User: What is the target, and where does this antibody Fv sit on it?

Target: MGLKRPNRQIIWPSNIDSTKTRLQGRKIPLPRAIRQPSLKEVVEAARALELDPQPTEKAAKPGTTWDKTGYIEIKKTGSKIQTLKGIAGEVAKIRQRQIPPPPIQAKKR

Starting design: VH: EVQLQQSGAELVRPGASVKLSCTASGFTLTYDVVHWVKQRPEQGLEWIGRIYPNDGDTRYAPKFQDKATITADTSSNTAYLQLSSLTSEDTAVYYCTRTQFNIFRLTNYWGQGTTLTVSS VL: DIQMTQTTSSLSASLGDRVTISCRASQDIRYFLNWYQQKPDGTVKLLIYYTSDLASGVPSRFSGSGSGTDYSLTISNLEQEDIATYFCQQTYDTYRTFGGGTKVEIK

A model of the two together, with the target as the first chain:
């Protein structure tokens, strides 16, 4: 049973995905977006930024029910767009270090 | 200009309680993570705990679970550390520190520290 | 809890030197390692988070590296303002712990 999370916001990998249109869910400019980010990469990036991520695997965004990427719930930050840009930037740094993303923890922390 | 201003030095007797404050200026505390850290010269830095001020979510290091209470008041832009049943082991400098995400890098600020002296 | 060890408590170096400070964790912390600088006046700032990410406003002469249990901070070109004590901190566990610190002095 889920609890209400008034201090949390949902982040989908499509929100930062350079292969998605804005209609498909991308919310940041293409130069800042990441090609096909995985849920694992998004979780790791959010954890590095102290956003307390809680992932839900295999969920689909409304309007793209065939694309079961999962999502994360993070602490609210006052600016979702700036947070998405930060997560995308951190995913880019993770890829540059060639550090494998940690296993996704599906349970609440 | 962003600053964390901590309350002034405290001299207290053993057994008493004290409440230290950490006030932000330049923007709101609401969406930050606030941590408290204890520093003694021979013991180094010890993490006490942290709070997310917007929902009051707290975590403590085990040794401080029964010693410290961290709270925040977003309307006054202030985080607090309350220490109870004071002993000489509580004599230290206490820092508050905030993590803020205002670009795609972490920004972190520390207060100036508050000296607490516990003596009879 | 996870113990963090900085075996060098103090070092002396000349201006312009490359300085490396080591930090070891008692278990694998999977890159969740920060570095902090404390100036002699008590001022503290974050330099590096997540092993190698520079915090906002930190000069590029600071860099971090490592994996598993072994991590390091490098100052590529020591400057006068780098006189400070440097602490590592693991952020892998909710209960954060710090290393004992390494004091850097100019000789």
């Amino acid at each position: 049973m889920g609890l209400k999370r008034p201090n949390r916001q949902i982040i989908w990998p499509s929100n930062i995905d350079s292969t998605k249109t804005r209609l498909q869910g991308r919310k940041i400019p293409l130069p800042r977006a990441i090609r096909q980010p995985s849920l694992k990469e998004v979780v790791e990036a959010a954890r590095a930024l102290e956003l307390d991520p809680q992932p839900t695997e295999k969920a689909a965004k409304p309007g793209t029910t065939w694309d079961k990427t999962g999502y994360i719930e993070i602490k609210k930050t006052g600016s979702k767009i700036q947070t998405l840009k930060g997560i995308a930037g951190e995913v880019a740094k993770i890829r540059q270090r060639q550090i494998p993303p940690p296993p996704i923890q599906a349970k609440k922390r | 200009e962003v600053q964390l201003q901590q309350s002034g030095a405290e001299l207290v007797r053993p057994g008493a309680s004290v409440k230290l404050s950490c006030t932000a200026s330049g923007f709101t505390l609401t969406y930050d993570v606030v941590h408290w850290v204890k520093q003694r010269p021979e013991q180094g830095l010890e993490w006490i705990g942290r709070i997310y001020p917007n929902d009051g979510d707290t975590r403590y290091a085990p040794k401080f679970q029964d010693k410290a209470t961290i709270t925040a008041d977003t309307s006054s832009n202030t985080a607090y550390l309350q220490l109870s049943s004071l002993t000489s082991e509580d004599t230290a400098v206490y820092y508050c520190t905030r993590t803020q995400f205002n670009i795609f890098r972490l920004t972190n600020y520390w207060g100036q520290g508050t000296t607490l002296t516990v003596s009879s | 809890d996870i113990q963090m060890t900085q075996t060098t408590s103090s070092l002396s170096a000349s201006l312009g030197d490359r300085v490396t400070i080591s930090c070891r964790a008692s278990q694998d912390i999977r890159y969740f390692l920060n570095w902090y600088q404390q100036k002699p006046d008590g001022t503290v700032k974050l330099l590096i988070y997540y092993t190698s990410d520079l915090a906002s406003g930190v000069p590029s002469r600071f860099s971090g590296s490592g994996s598993g249990t072994d991590y390091s901070l490098t100052i590529s070109n020591l400057e006068q303002e780098d006189i400070a004590t440097y602490f590592c901190q693991q952020t892998y566990d909710t209960y954060r712990t710090f290393g004992g610190g390494t004091k850097v002095e100019i000789k």

Model: It is the signal recognition particle 19 kDa protein of a Candidatus Bathyarchaeota archaeon. The site includes helical residues around Ala48 and from Gln82 to Arg97, plus Glu50 to Asp52 and Lys75 to Ser79. Numbering is sequential along each chain. All structures and binding changes here are computed predictions for each variant, not measurements.

User: Is heavy p.Tyr31Arg/p.Phe101Gly favourable or unfavourable for binding?

Model: Strongly unfavourable, the prediction says. Originally, heavy Tyr31 rests against target Lys76 to Gly78, and heavy Phe101 against target Leu49, Gln82, Thr83 and Gly86. The candidate has no reliable placement, so its contacts are unknown. Losing both rings plausibly removes substantial packing.

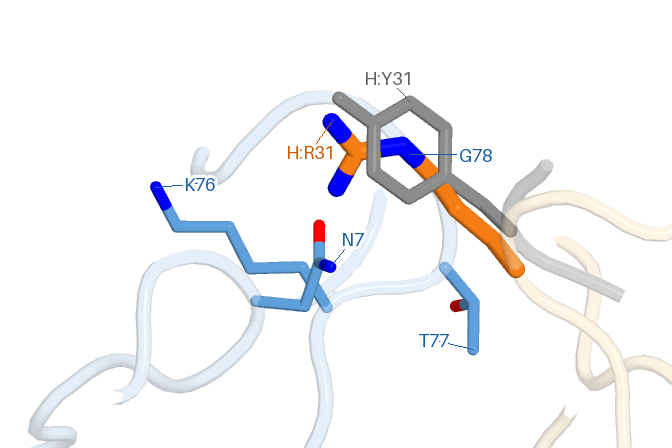
Heavy p.Tyr31Arg, old side chain gray and new orange, with target Asn7, Lys76, Thr77 and Gly78 in blue. Here and below, any dashes link polar atoms that lie close in one sampled model; the text counts only contacts that most of the models share.

User: Does heavy p.Tyr31Arg/heavy p.Leu106Tyr/light p.Tyr31Met hurt or help?

Model: It hurts predicted binding badly. Heavy Leu106 originally touches target Leu49, and light Tyr31 touches target Ile99. No dependable complex emerges. Heavy Arg31 again brings positive charge near target Lys76, a possible cost that neither candidate isolates.

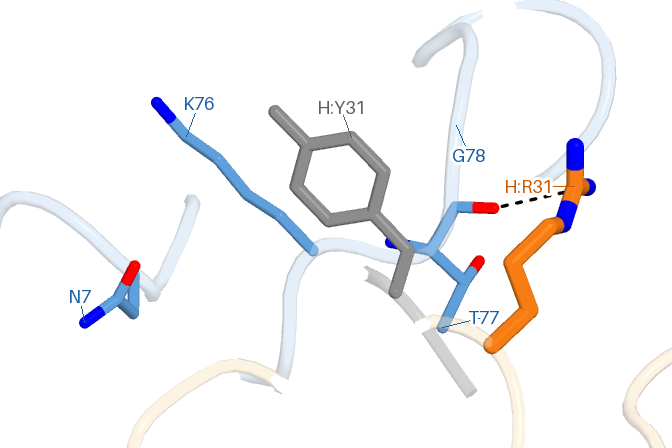
Heavy p.Tyr31Arg beside target Lys76, Thr77 and Gly78.

User: Would heavy p.Asp55Glu/p.Phe104Ile hurt the binder's grip?

Model: Yes, it is expected to weaken greatly. Heavy Asp55 touches target Asn7 and forms a salt bridge with target Lys75, while heavy Phe104 meets target Arg32 and Gly86. The new arrangement is uncertain. Glutamate keeps the charge but reaches farther, and isoleucine lacks the flat ring, so either could spoil the fit.

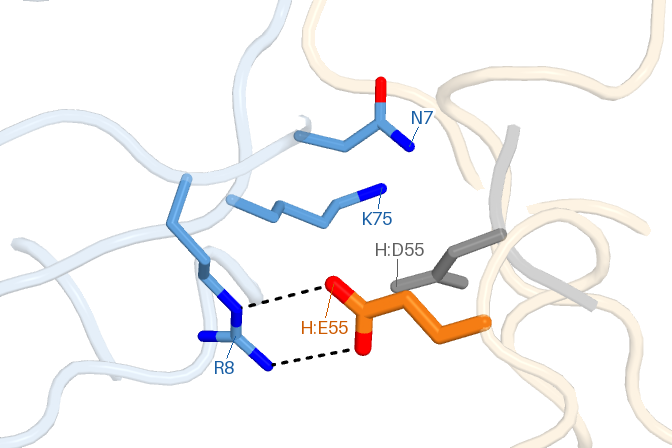
Heavy p.Asp55Glu with target Asn7, Arg8 and Lys75.

User: Is binding preserved, improved or reduced following heavy p.Tyr52Asn/heavy p.Asp57Tyr/light p.Phe32Trp?

Model: Sharply reduced, as modelled, with no trustworthy pose. Heavy Tyr52 normally hydrogen-bonds to the target's Glu50 backbone and leans on its Lys75, which pairs with heavy Asp57. Light Phe32 covers target Glu44, Arg47 and Ala48. Shorter reach, lost charge or a bulkier ring could each contribute.

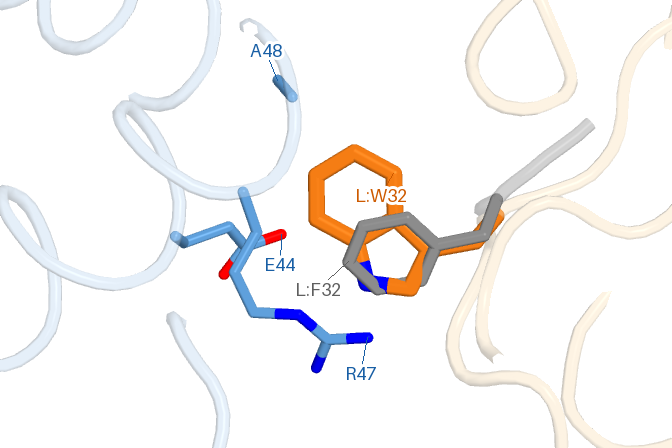
Light p.Phe32Trp with target Glu44, Arg47 and Ala48.

User: Is heavy p.Tyr52Ala/light p.Tyr31Ile favourable or unfavourable?

Model: Very unfavourable for predicted binding. The candidate cannot be placed with confidence, but alanine lacks the hydroxyl and ring that heavy Tyr52 offers target Glu50 and Lys75. The light replacement may also disturb packing with target Ile99.

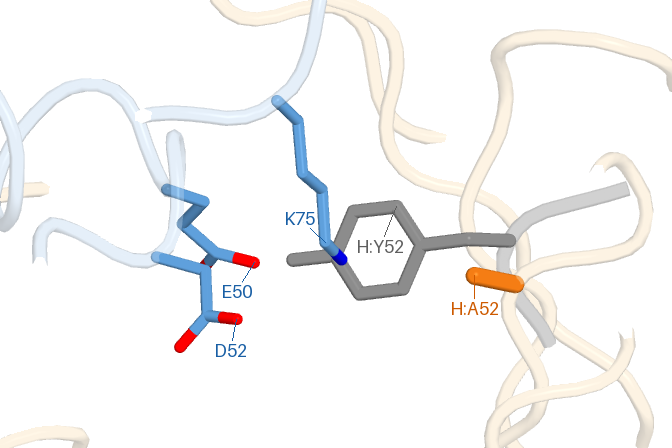
Heavy p.Tyr52Ala near target Glu50, Asp52 and Lys75.

User: Does heavy p.Tyr52Met/light p.Tyr31Trp help or hurt?

Model: It hurts computed binding, though less than the previous candidate. These larger side chains might retain some packing against target Lys75 and Ile99, but methionine cannot donate tyrosine's hydrogen bond. Without a settled pose, that remains an inference.

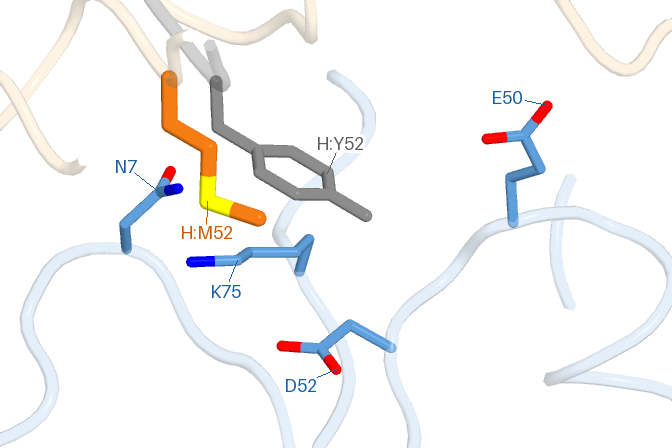
Heavy p.Tyr52Met laid onto the earlier design's pose, with target Glu50, Asp52 and Lys75.

User: Would heavy p.Thr99Asn/heavy p.Phe101Tyr/light p.Arg30Lys loosen the grip?

Model: Yes, severely, according to the prediction. Heavy Thr99 starts with a hydrogen bond to target Glu50, and light Arg30 lies near the similarly charged target Arg47. The new contacts are unresolved. Lysine keeps that positive charge, while the heavy replacements alter hydrogen-bond geometry and add a hydroxyl to a packed ring, perhaps awkwardly.

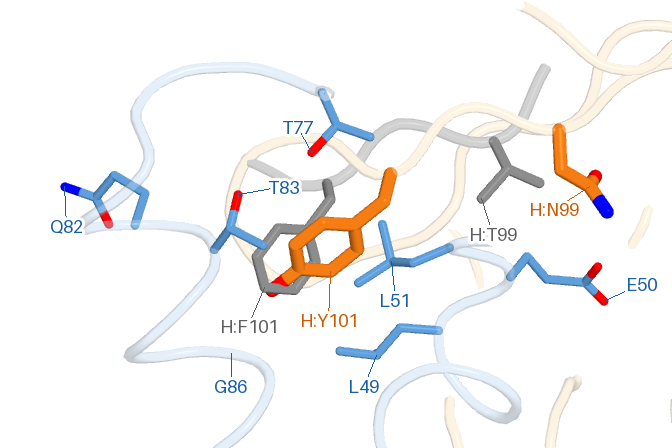
Heavy p.Thr99Asn/p.Phe101Tyr with target Leu49, Glu50, Gln82 and Thr83.

User: Does heavy p.Tyr52Met/light p.Phe32Tyr/light p.Tyr50Phe preserve, improve or reduce binding?

Model: It greatly reduces predicted binding. Light Tyr50 originally hydrogen-bonds to target Glu44 and nestles against target Ala48, Ile94 and Arg97. Both it and heavy Tyr52 lose their hydroxyls, while light Phe32 gains one. Missing hydrogen bonds may matter, though no credible pose confirms this.

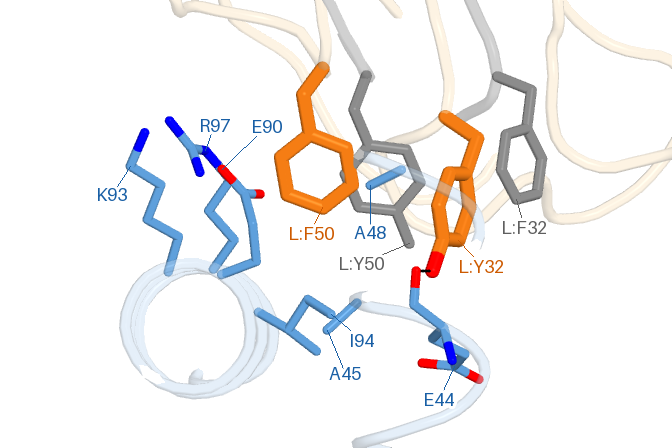
Light p.Phe32Tyr/p.Tyr50Phe with target Glu44, Ala48, Ile94 and Arg97.

User: Is heavy p.Asn54His/p.Leu106Trp favourable or unfavourable?

Model: Highly unfavourable, as computed. Heavy Asn54 hydrogen-bonds to target Asn7, and heavy Leu106 sits against target Leu49. Both replacements add bulky rings, so crowding is possible, but the resulting complex is too uncertain to tell.

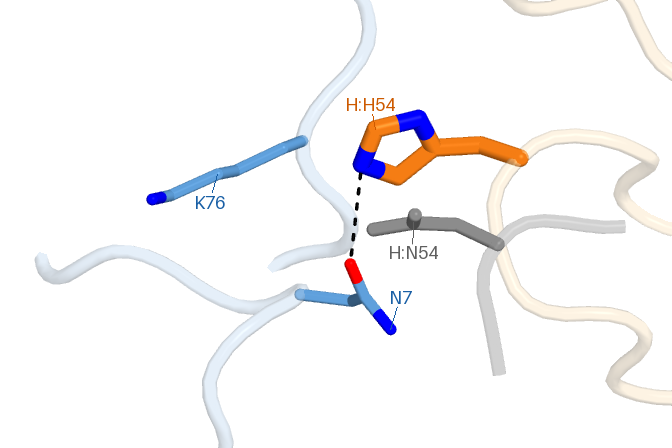
Heavy p.Asn54His beside target Asn7 and Lys76.

User: Does heavy p.Tyr31Phe/p.Asp55Glu hurt or help?

Model: It hurts modelled binding, so the starting design remains the running best. Phenylalanine keeps the ring that meets target Lys76 to Gly78, and glutamate keeps the charge that pairs with target Lys75, yet no convincing pose results. Both candidates with heavy Glu55 lose, hinting that length matters there without proving it.

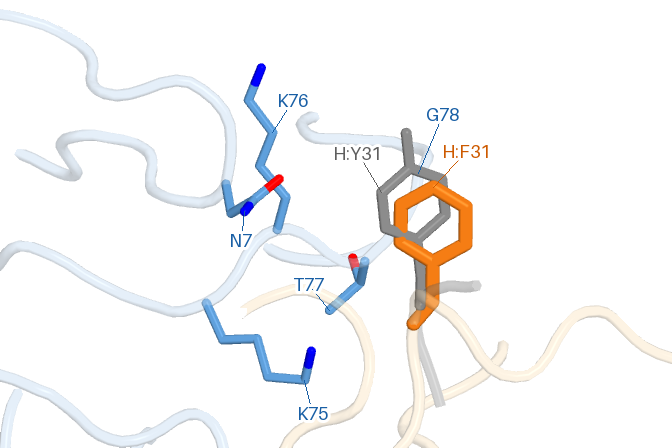
Heavy p.Tyr31Phe with target Lys75, Lys76, Thr77 and Gly78.

User: Would heavy p.Thr99Val/heavy p.Phe101Leu/light p.Ser52Asp hurt the grip?

Model: No, it is predicted to improve it greatly, and this becomes the running best. Heavy Val99 packs against target Glu50 where threonine made a hydrogen bond. Heavy Leu101 meets target Glu50 and Leu51 instead of Leu49 and the Gln82 helix. Light Asp52 exchanges serine's hydrogen bond to target Arg97 for salt bridges with target Lys93 and Arg97.

Elsewhere, heavy Asn102 gains contact with target Gly78, while heavy Leu106 leaves target Leu49. Light Tyr50 loses its hydrogen bond to target Glu44, and light Asp53 its bridge to target Arg97. An added acid facing the basic helix and a better aliphatic fit may outweigh those losses, but no single replacement can take the credit.

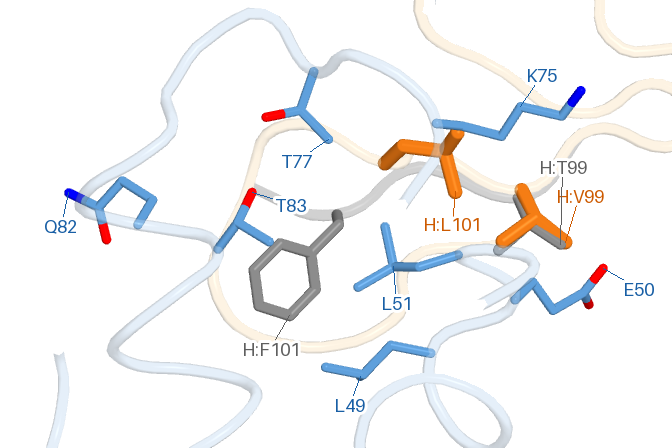
Heavy p.Thr99Val/p.Phe101Leu with target Leu49, Glu50, Leu51 and Gln82.

User: Is binding preserved, improved or reduced following heavy p.Asn102Gly/light p.Arg30Phe?

Model: Improved, in the prediction, and both replacements join the running best. Heavy Asn102 rested on target Gly78, whereas glycine only grazes target Leu51, Thr77, Ser79, Gln82 and Thr83. Light Arg30 had a salt bridge to target Glu44 but lay near target Arg47; phenylalanine makes no lasting contact.

Heavy Val33, heavy Tyr52 and light Asp53 gain packing with target Glu50, Asp52 and Lys93, respectively. Removing heavy-loop bulk or light-chain charge repulsion may let these other residues settle closer.

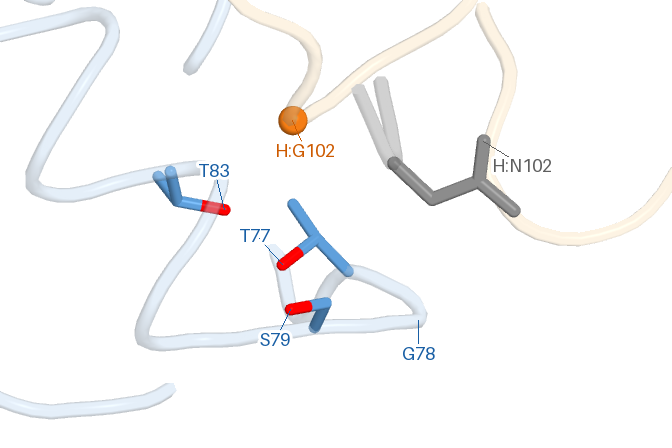
Heavy p.Asn102Gly beside target Thr77, Gly78, Ser79 and Thr83.

User: Is heavy p.Val99Ile/heavy p.Gly102Ser/light p.Phe32Tyr favourable or unfavourable?

Model: Unfavourable for computed binding. Heavy Ile99 still touches target Glu50, and heavy Ser102 rests on target Thr77 and Gly78. Light Tyr32 keeps its packing and adds a hydrogen bond to the target's Glu44 backbone. However, target Glu50 loses its contact with heavy Val33 and its hydrogen bond with heavy His35, which may cost more than the additions supply.

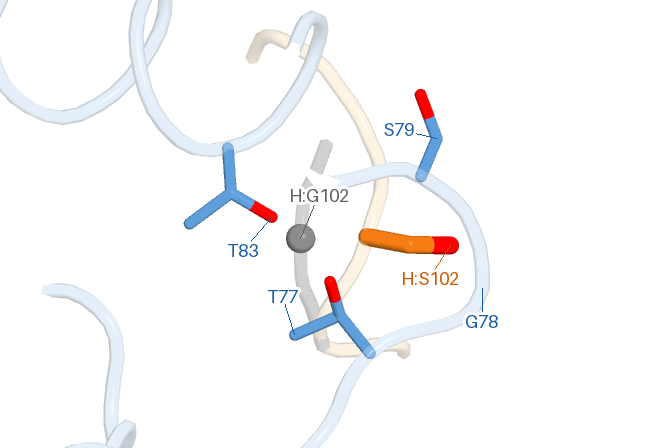
Heavy p.Gly102Ser with target Thr77, Gly78, Ser79 and Thr83.

User: Does heavy p.Tyr31Ala/p.Val33His help or hurt?

Model: It hurts predicted binding greatly. Heavy Ala31 loses tyrosine's hold on target Lys76 to Gly78, and the pose shifts. Heavy His33 hydrogen-bonds to target Glu50 where valine packed, and heavy Phe104 reaches target Gln82. But heavy His35 and Tyr52 lose their hydrogen bonds to Glu50, and that tyrosine leaves target Asp52. The new bond seems poor compensation for the disrupted network.

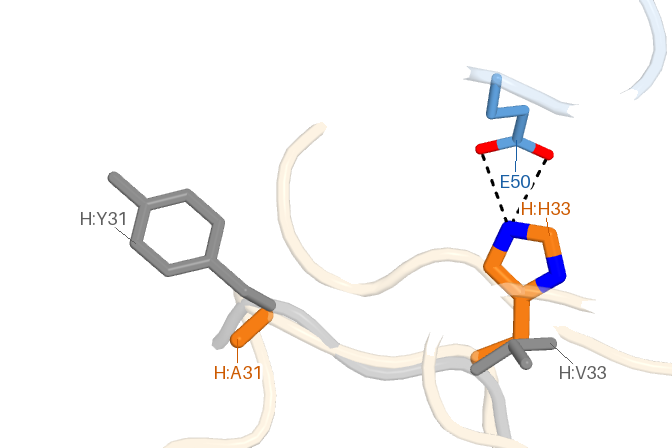
Heavy p.Tyr31Ala/p.Val33His near target Glu50, with the old binder laid onto the new pose.

User: Would heavy p.Tyr52Ser/p.Val99Asp weaken the grip?

Model: Yes, a large loss is expected, and the candidate's placement is unclear. Serine is probably too short to reach the target's Glu50 backbone as tyrosine does. Aspartate puts negative charge where valine touches that same acidic residue, inviting repulsion.

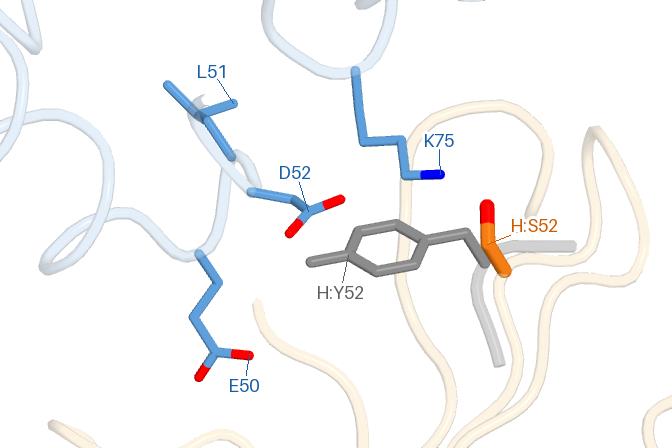
Heavy p.Tyr52Ser laid onto the earlier design's pose, with target Glu50, Asp52 and Lys75.

User: Does heavy p.Tyr52Leu/heavy p.Leu101Ile/light p.Tyr92Lys preserve, improve or reduce binding?

Model: It reduces modelled binding steeply, leaving no reliable contacts to inspect. Heavy Leu52 cannot supply tyrosine's hydrogen bond, and heavy Ile101 branches differently where leucine meets target Glu50 and Leu51. Light Tyr92 bonds to target Arg47 through its backbone; lysine could too, but its charge may repel the arginine.

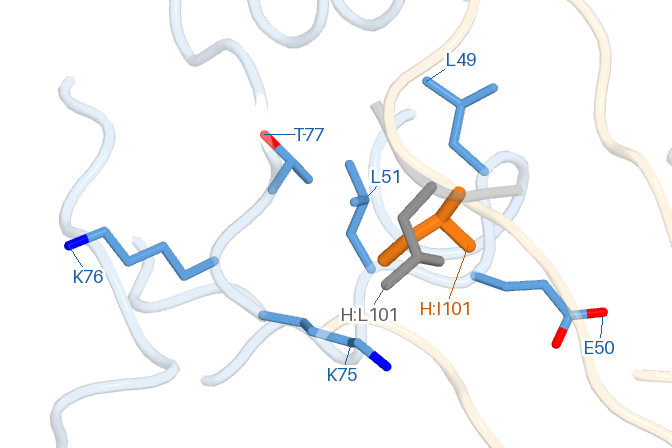
Heavy p.Leu101Ile with target Leu49, Glu50, Leu51 and Lys75.

User: Which design is best overall?

Model: The one carrying heavy p.Thr99Val/p.Phe101Leu/p.Asn102Gly and light p.Arg30Phe/p.Ser52Asp. It is predicted to bind far better than the start, with a confidently modelled interface.

Final design: VH: EVQLQQSGAELVRPGASVKLSCTASGFTLTYDVVHWVKQRPEQGLEWIGRIYPNDGDTRYAPKFQDKATITADTSSNTAYLQLSSLTSEDTAVYYCTRVQLGIFRLTNYWGQGTTLTVSS VL: DIQMTQTTSSLSASLGDRVTISCRASQDIFYFLNWYQQKPDGTVKLLIYYTDDLASGVPSRFSGSGSGTDYSLTISNLEQEDIATYFCQQTYDTYRTFGGGTKVEIK

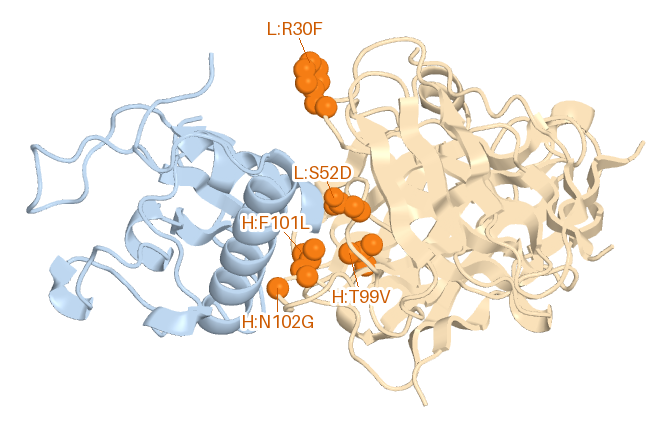
The final complex, target pale blue and binder pale orange, with side chains that differ from the start as orange spheres.

User: What does this target want from a binder?

Model: The predictions favour surrounding target Glu50 with hydrogen bonds from heavy His35 and Tyr52, a salt bridge from light Arg96, and compact aliphatic packing from heavy Val33, Val99 and Leu101, with glycine at heavy 102. They also favour acids opposite basic patches: heavy Asp55 and Asp57 for target Lys75, and light Asp52 and Asp53 for target Arg97 and Lys93. Aromatic rings supply further packing, with heavy Tyr31 on the target's Lys76 loop and light Phe32 and Tyr50 around target Ala48.

They argue against replacing heavy Tyr31 or Tyr52, adding bulk or negative charge beside target Glu50, and placing positive charge near target Arg47 or Lys76. Because every candidate combines replacements, these preferences for individual positions remain inferences.